We started with an 80-residue helical minibinder set against a bacterial ATP-binding protein.

Here is the target: MSTIIEDLLKHSGPLAVMMCGVAGSGKTTFAQQLEKEGFTRLSIDEEIWAVHGRFGIDYREEEYEKFKEEAETKLQKQLEELIRNRKSVVIDFSFWQRARRNTYKQLIEEAGGEWKLIYLKVHPDELRKRLKIRSKRFDANAAFPITEEILSAFLKGFEVPSDEGEIVIET

And here is the starting design: MSAVEQAFRRYREVAAKNGNLVDRMAEIARKLVAIEKNPNPSEEQKAEKEKLVKQFGDLMYELGPEEIEAVQAFVGAEQQ

The predicted pose of the binder on its target:
Amino acid sequence: MSTIIEDLLKHSGPLAVMMCGVAGSGKTTFAQQLEKEGFTRLSIDEEIWAVHGRFGIDYREEEYEKFKEEAETKLQKQLEELIRNRKSVVIDFSFWQRARRNTYKQLIEEAGGEWKLIYLKVHPDELRKRLKIRSKRFDANAAFPITEEILSAFLKGFEVPSDEGEIVIET
Amino acid sequence: MSAVEQAFRRYREVAAKNGNLVDRMAEIARKLVAIEKNPNPSEEQKAEKEKLVKQFGDLMYELGPEEIEAVQAFVGAEQQ
């Protein structure tokens, strides 16, 4: 059990834990450890699965955005209820956008709760190495290549927490 | 086991843990492959590609390197 998880478990009163960062080896695992210790874990993907089933089998791409919005709306109401009932919750979302982090911080505070923002940091050079840029075009190789265009969008789009009260865990 | 069979087996393993996100990333990758096969994409295809590139990148924040690699191998294997 990590020192950070021990500190979160020692927190006085109910706590809303917000997960941030690439969960390549750690985000959902971290959230599941909290769930094992009694936190309710909220996950949009699991909510869609529970209500609507499997993408590509039980519903299609054109329905996905609707189901995602529906799931998030339902989970936001559940989050507020958990906080009002003084239950601890881990919000297993990616939270890579600052605006979304601010929205949830406000939602938690308005419901009378406290939040912690956990940022699982992976060094950009390590991510680049592991994702390996193969080619600018798709070709006959055995793998779908991540193009420079995709990688540029990925590297530019993540809004790294700074002065947001984040707790950084290097992974 | 062939490389194709290994790619399919690995994909099923990661999809069991991150089902809808992994399946969605694979669908986006397939659409990107289809557009890239056209050497003279229409303006509609160019706009769709820009949207798909953004969506793929956003999912890269939701999924880790192992899941992303499995999707890459799976979609690549589907093209064989």

Every structure and outcome here was computed, and none was measured at the bench.

The binder's helix 2 reached from target F55 to target F144. Helix 3 lay along target I150 and F154 and extended to W96, while helix 4 also met F144 and I146.

## Trial 1: Positions 29 and 61

We began with A to V at position 29, which rested on target F144, and Y to F at position 61, which touched target W96 and hydrogen-bonded to the backbone of F154 and F158. The mutations spared predicted affinity, and the start remained the running best. V29 only grazed the target. F61 lost those hydrogen bonds but gained contacts with target V22 and K27, perhaps in compensation.

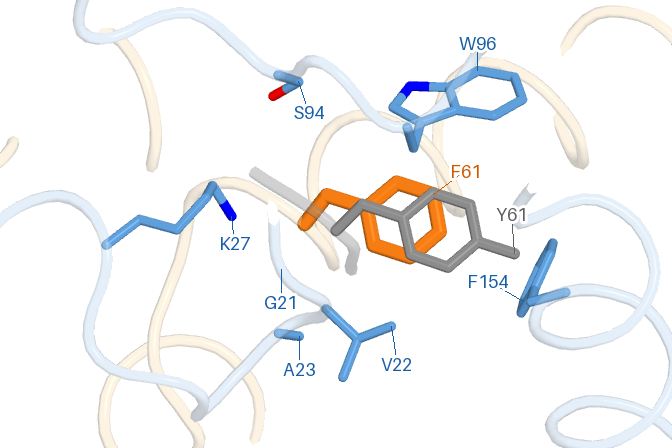
Y to F at position 61, old side chain gray and new orange, with target residues including V22, W96 and F154 in blue. Dashes in these pictures mark polar contacts in a single prediction; the text goes by what most predictions agree on, which may be fewer bonds.

## Trial 2: Position 57

Next came G to A at position 57, where glycine had only brushed target F154. Against the running best, this variant won on predicted affinity by a wide margin and was carried forward. The new methyl group settled against target A153 and F154. It probably filled a small hydrophobic gap, and alanine may also have steadied helix 3.

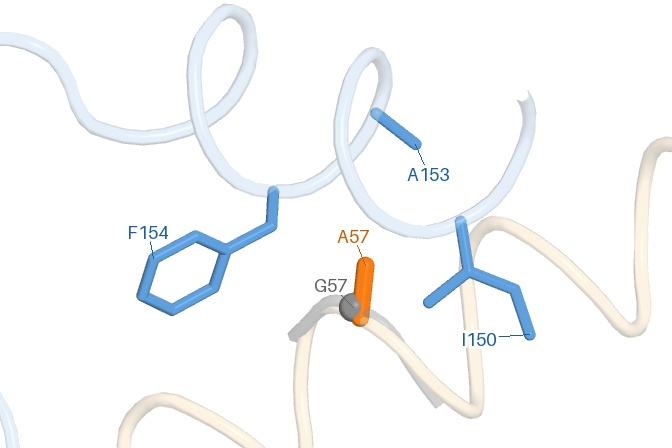
G to A at position 57, beside target I150, A153 and F154.

## Trial 3: Positions 57 and 69

A to L at position 57 replaced that alanine beside target A153 and F154, and E to K at position 69 reversed a charge touching target K132. What the pair did, basically, was reduce modelled binding. L57 met target I150 and F154, while K69 hydrogen-bonded to the backbone of target R130. Leucine may have been too bulky, though either edit could have been responsible.

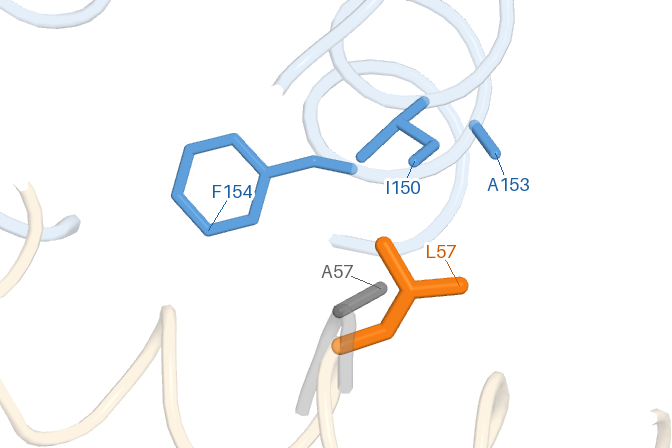
A to L at position 57, near target I150, A153 and F154.

## Trial 4: Positions 58 and 62

This trial combined D to L at position 58, against target W96, with E to Y at position 62, which hydrogen-bonded to target S94. The prediction was that binding weakened. L58 still touched W96, and Y62 leaned on S94 while hydrogen-bonding to W96. Losing the bond to S94 may have mattered.

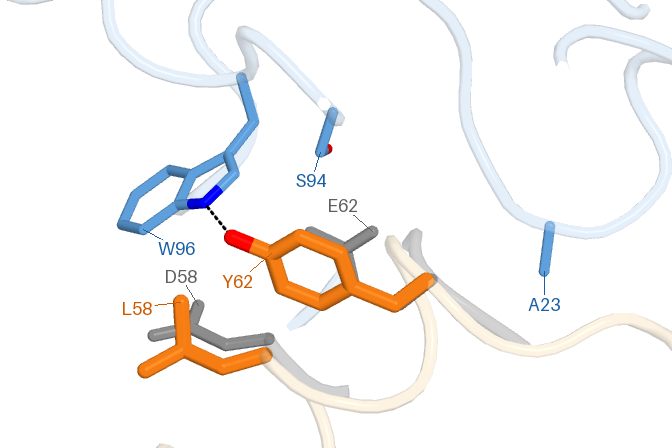
D to L at position 58 and E to Y at position 62, with target S94 and W96.

## Trial 5: Position 49

K to I at position 49 replaced a lysine salt-bridged to target E149. The mutation compromised predicted affinity. Isoleucine found no lasting partner on the target, which suggested that the charge pair had been contributing.

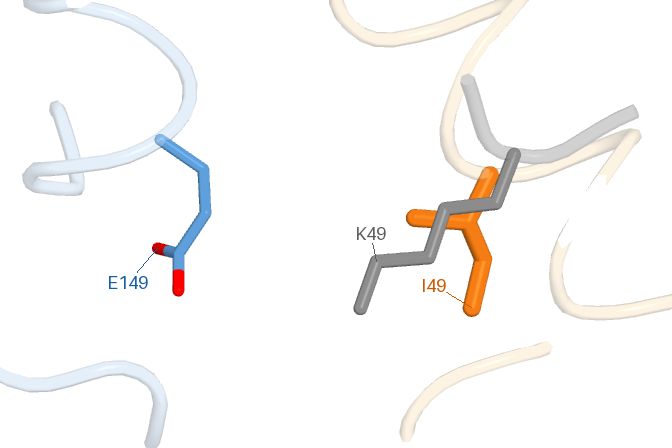
K to I at position 49, with target E149.

## Trial 6: Position 65

Then came P to F at position 65, where proline lay against target G24 and R130. Against the running best, the variant tied on computed affinity and was set aside. The ring additionally reached target A23, L127 and L131, so broader contact alone was apparently not enough.

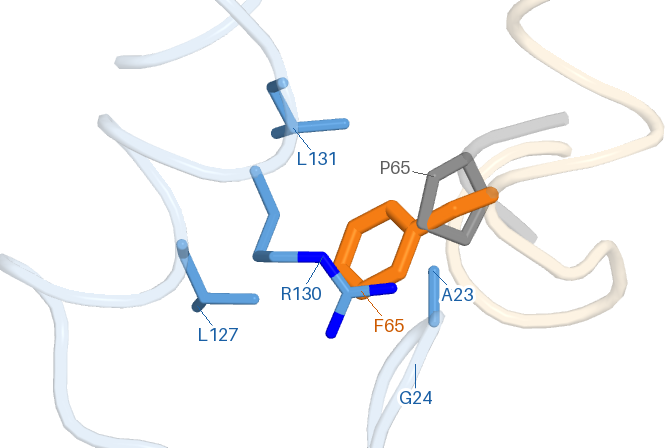
P to F at position 65, among target A23, G24, L127, R130 and L131.

## Trial 7: Position 58

D to F at position 58 replaced the aspartate resting on target W96. What this did, basically, was leave predicted binding about as it was, so aspartate stayed. Phenylalanine touched the same tryptophan. That tolerance for a hydrophobic residue hinted that position 62 had caused the loss in trial 4.

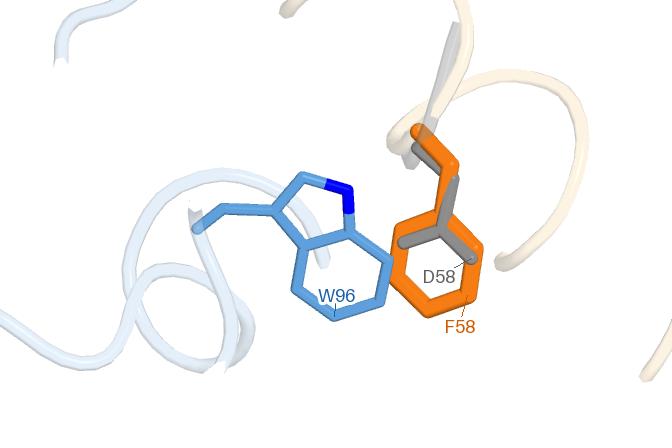
D to F at position 58, beside target W96.

## Trial 8: Positions 15 and 23

Here we had A to F at position 15, which skimmed target R54, and D to P at position 23, which salt-bridged to R54 and touched target F55. Binding was predicted to weaken. F15 reached target I57, and P23 kept F55 but gave up the salt bridge. This trial alone could not separate their effects.

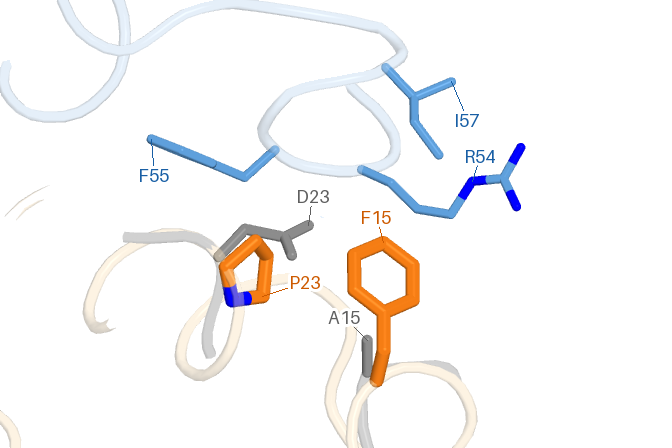
A to F at position 15 and D to P at position 23, with target R54, F55 and I57.

## Trial 9: Position 68

I to F at position 68 enlarged a residue in faint contact with target L131 and I146. The mutation compromised modelled affinity. F68 pressed against L131, but binder L32 lost target F144, binder F56 lost I146, and binder Q72 lost its backbone-to-backbone hydrogen bond with F144. The ring probably pushed its neighbours out of place.

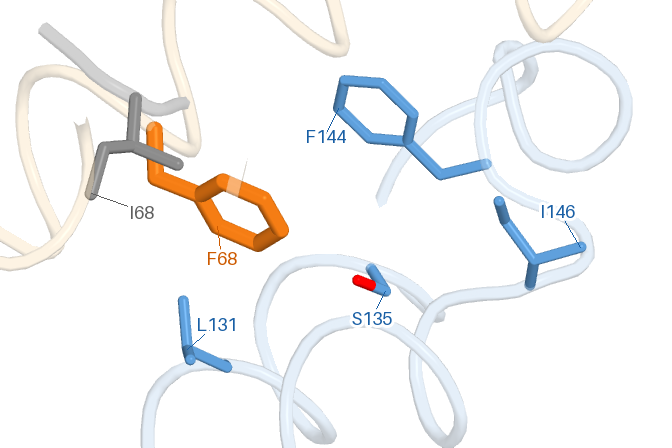
I to F at position 68, near target L131, F144 and I146.

## Trial 10: Position 29

A to S at position 29 added a hydroxyl where alanine sat on target F144. Against the running best, the variant lost heavily on predicted affinity. Serine left F144 and merely grazed target P145, and the backbone bond from binder Q72 to F144 disappeared again. A polar group likely suited that aromatic surface poorly, whereas nonpolar valine had been tolerated in trial 1.

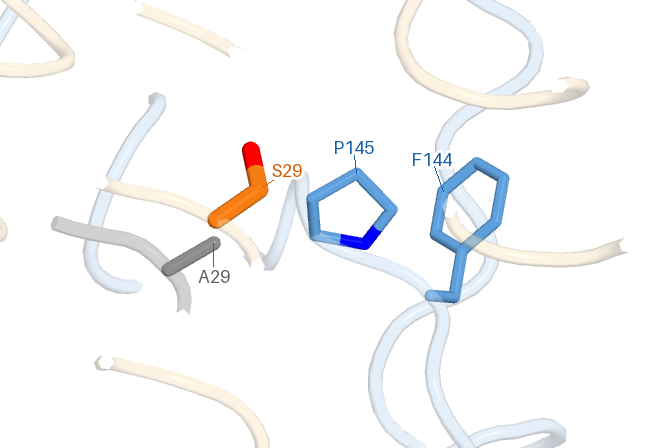
A to S at position 29, with target F144 and P145.

## Trial 11: Positions 23 and 69

D to P at position 23, beside target R54 and F55, returned with E to Q at position 69, which touched target K132. What they did, basically, was boost predicted binding, and both joined the running best. P23 rested on F55, while Q69 had no persistent target contact. The contacts did not explain the gain, though proline often suits a helix's first turn. In hindsight, F15 looked the likelier liability in trial 8.

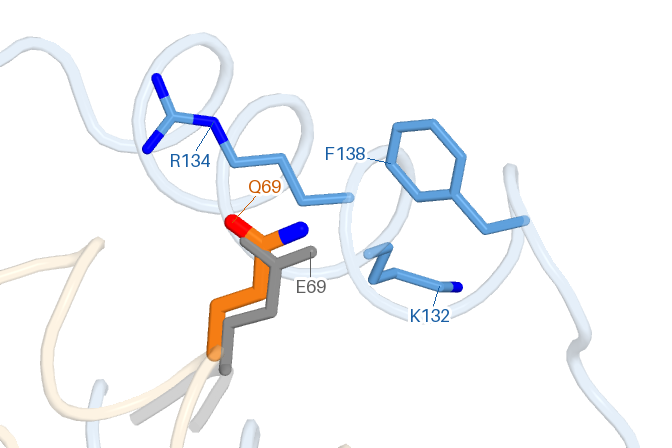
E to Q at position 69, with target K132, R134 and F138.

## Trial 12: Position 23

P to L at position 23 replaced the proline now lying on target F55. The prediction left binding essentially unchanged, so proline stayed. Leucine kept F55 and added target R54, suggesting that either nonpolar side chain could serve.

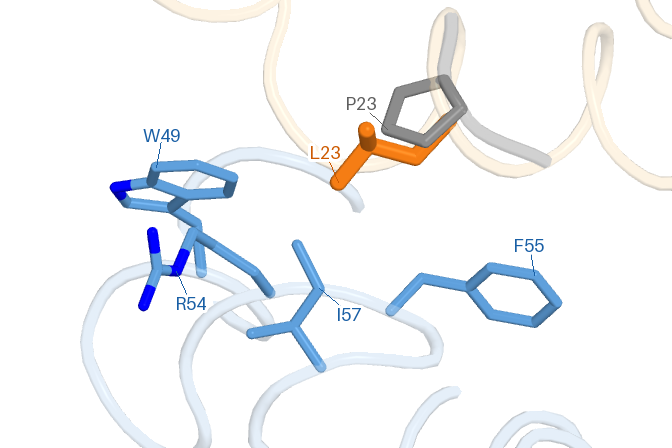
P to L at position 23, near target W49, R54, F55 and I57.

## Trial 13: Positions 19 and 27

G to P at position 19 changed a loop residue lightly touching target W49 and F55. E to S at position 27 changed a glutamate lying on F55, close to target E61. The mutations boosted predicted affinity, and both were carried forward. P19 nestled against target W49 and R54 and made a backbone hydrogen bond with F55, while S27 hydrogen-bonded to E61. A stiffer loop, relief of charge repulsion, or both could have helped.

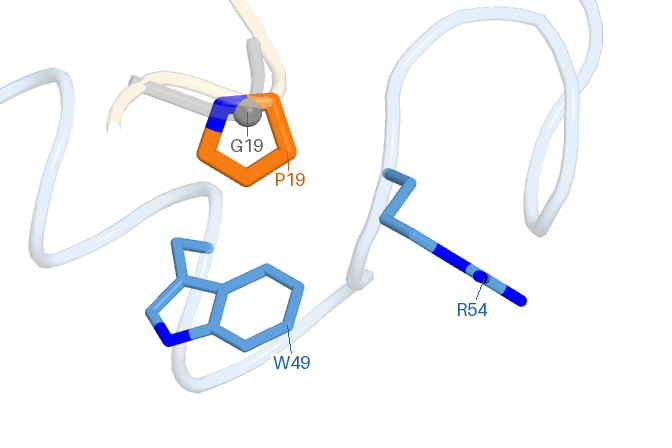
G to P at position 19, beside target W49 and R54.

## Trial 14: Positions 61 and 62

Y to L at position 61 came with E to D at position 62. Both old residues touched target W96, and the tyrosine hydrogen-bonded to the target backbone at F154 and F158. Against the running best, the variant lost on computed affinity. L61 kept most of the packing without those bonds, and the shorter D62 left W96. Since F61 had also lacked the bonds yet tied, losing the ring or the glutamate's reach seemed the likelier cause.

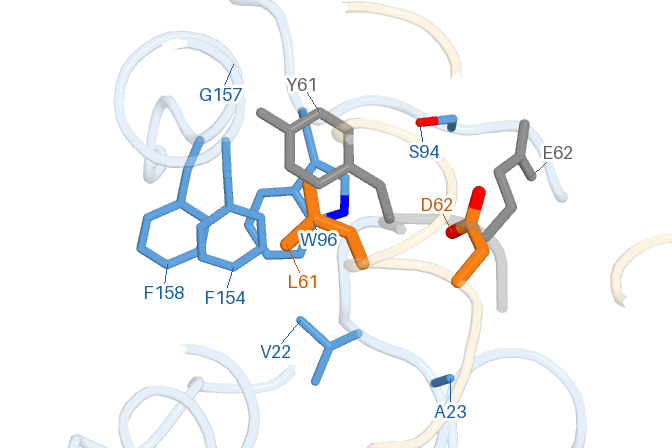
Y to L at position 61 and E to D at position 62, with target A23, W96, F154 and F158.

## Trial 15: Positions 32 and 72

L to P at position 32 and Q to Y at position 72 both changed residues lying on target F144, with the glutamine also touching target R134 and I146. What they did, basically, was sharply reduce predicted binding. P32 lost steady contact, Y72 spread over target F138 and F144 through I146, and binder V75 came off F144. Proline plausibly disrupted the middle of helix 2, though tyrosine's bulk may have contributed.

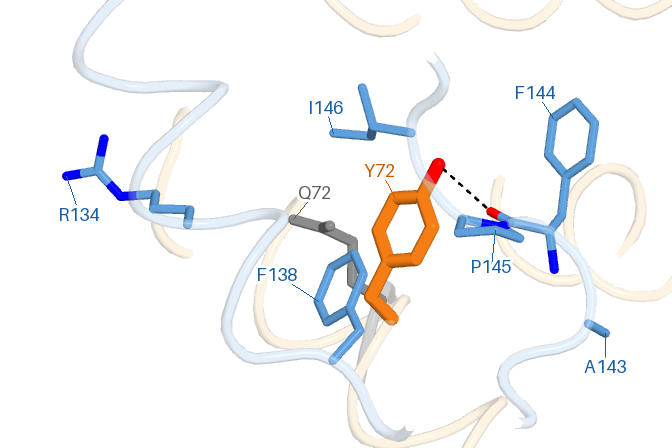
Q to Y at position 72, among target F138, F144, P145 and I146.

## Trial 16: Positions 32 and 56

L to F at position 32, on target F144, was paired with F to L at position 56, on target F144, I146 and I150. Modelled binding weakened. F32 added target T147 and I150, but L56 lost I146, and binder Q72 lost its backbone pairing with F144. Moving the bulk between helices probably spoiled the fit.

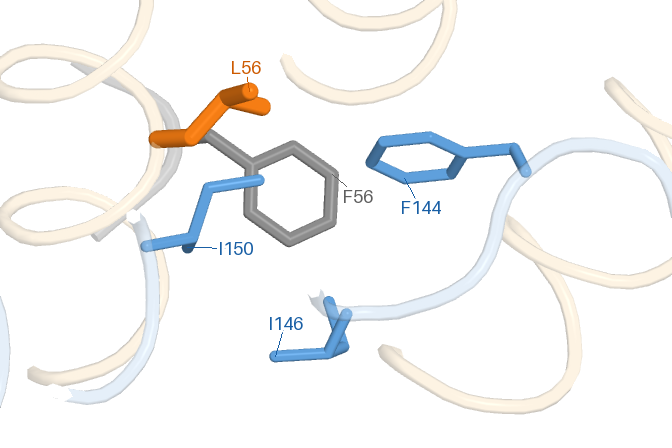
F to L at position 56, with target F144, I146 and I150.

## The overall best

The design from trial 13 ranked highest, with predicted binding far better than the start. It carried P19, P23, S27, A57 and Q69.

Here is its sequence: MSAVEQAFRRYREVAAKNPNLVPRMASIARKLVAIEKNPNPSEEQKAEKEKLVKQFADLMYELGPEEIQAVQAFVGAEQQ

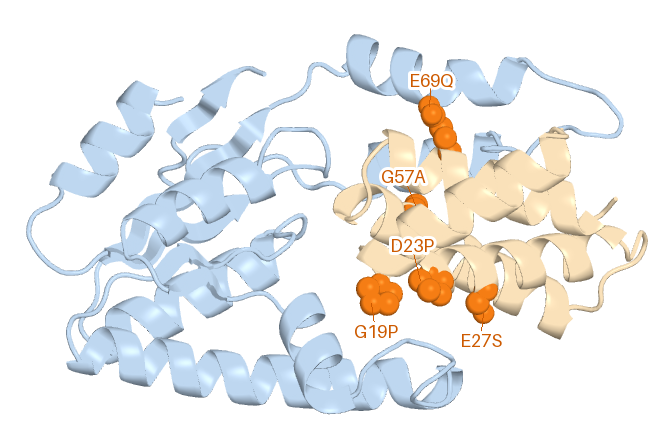
The whole final complex, target pale blue and binder pale orange, with side chains that differ from the start as orange spheres.

So what did this target want? Most clearly, the predictions favored alanine at binder position 57, against target A153 and F154. Around target F144, they favored a small nonpolar residue at 29 and keeping binder L32, F56, I68 and Q72. They also favored lysine at 49 opposite target E149, and an aromatic residue at 61 with glutamate at 62 near target W96.

Near target F55, they favored proline at 19 together with serine at 27, and proline or leucine at 23 in designs carrying glutamine at 69. Positions 58 and 65 accepted phenylalanine without benefit. What the predictions consistently disfavored was disturbing the fit around target F144, whether with a polar residue at 29, extra bulk at 68, or paired edits that put proline or phenylalanine at 32.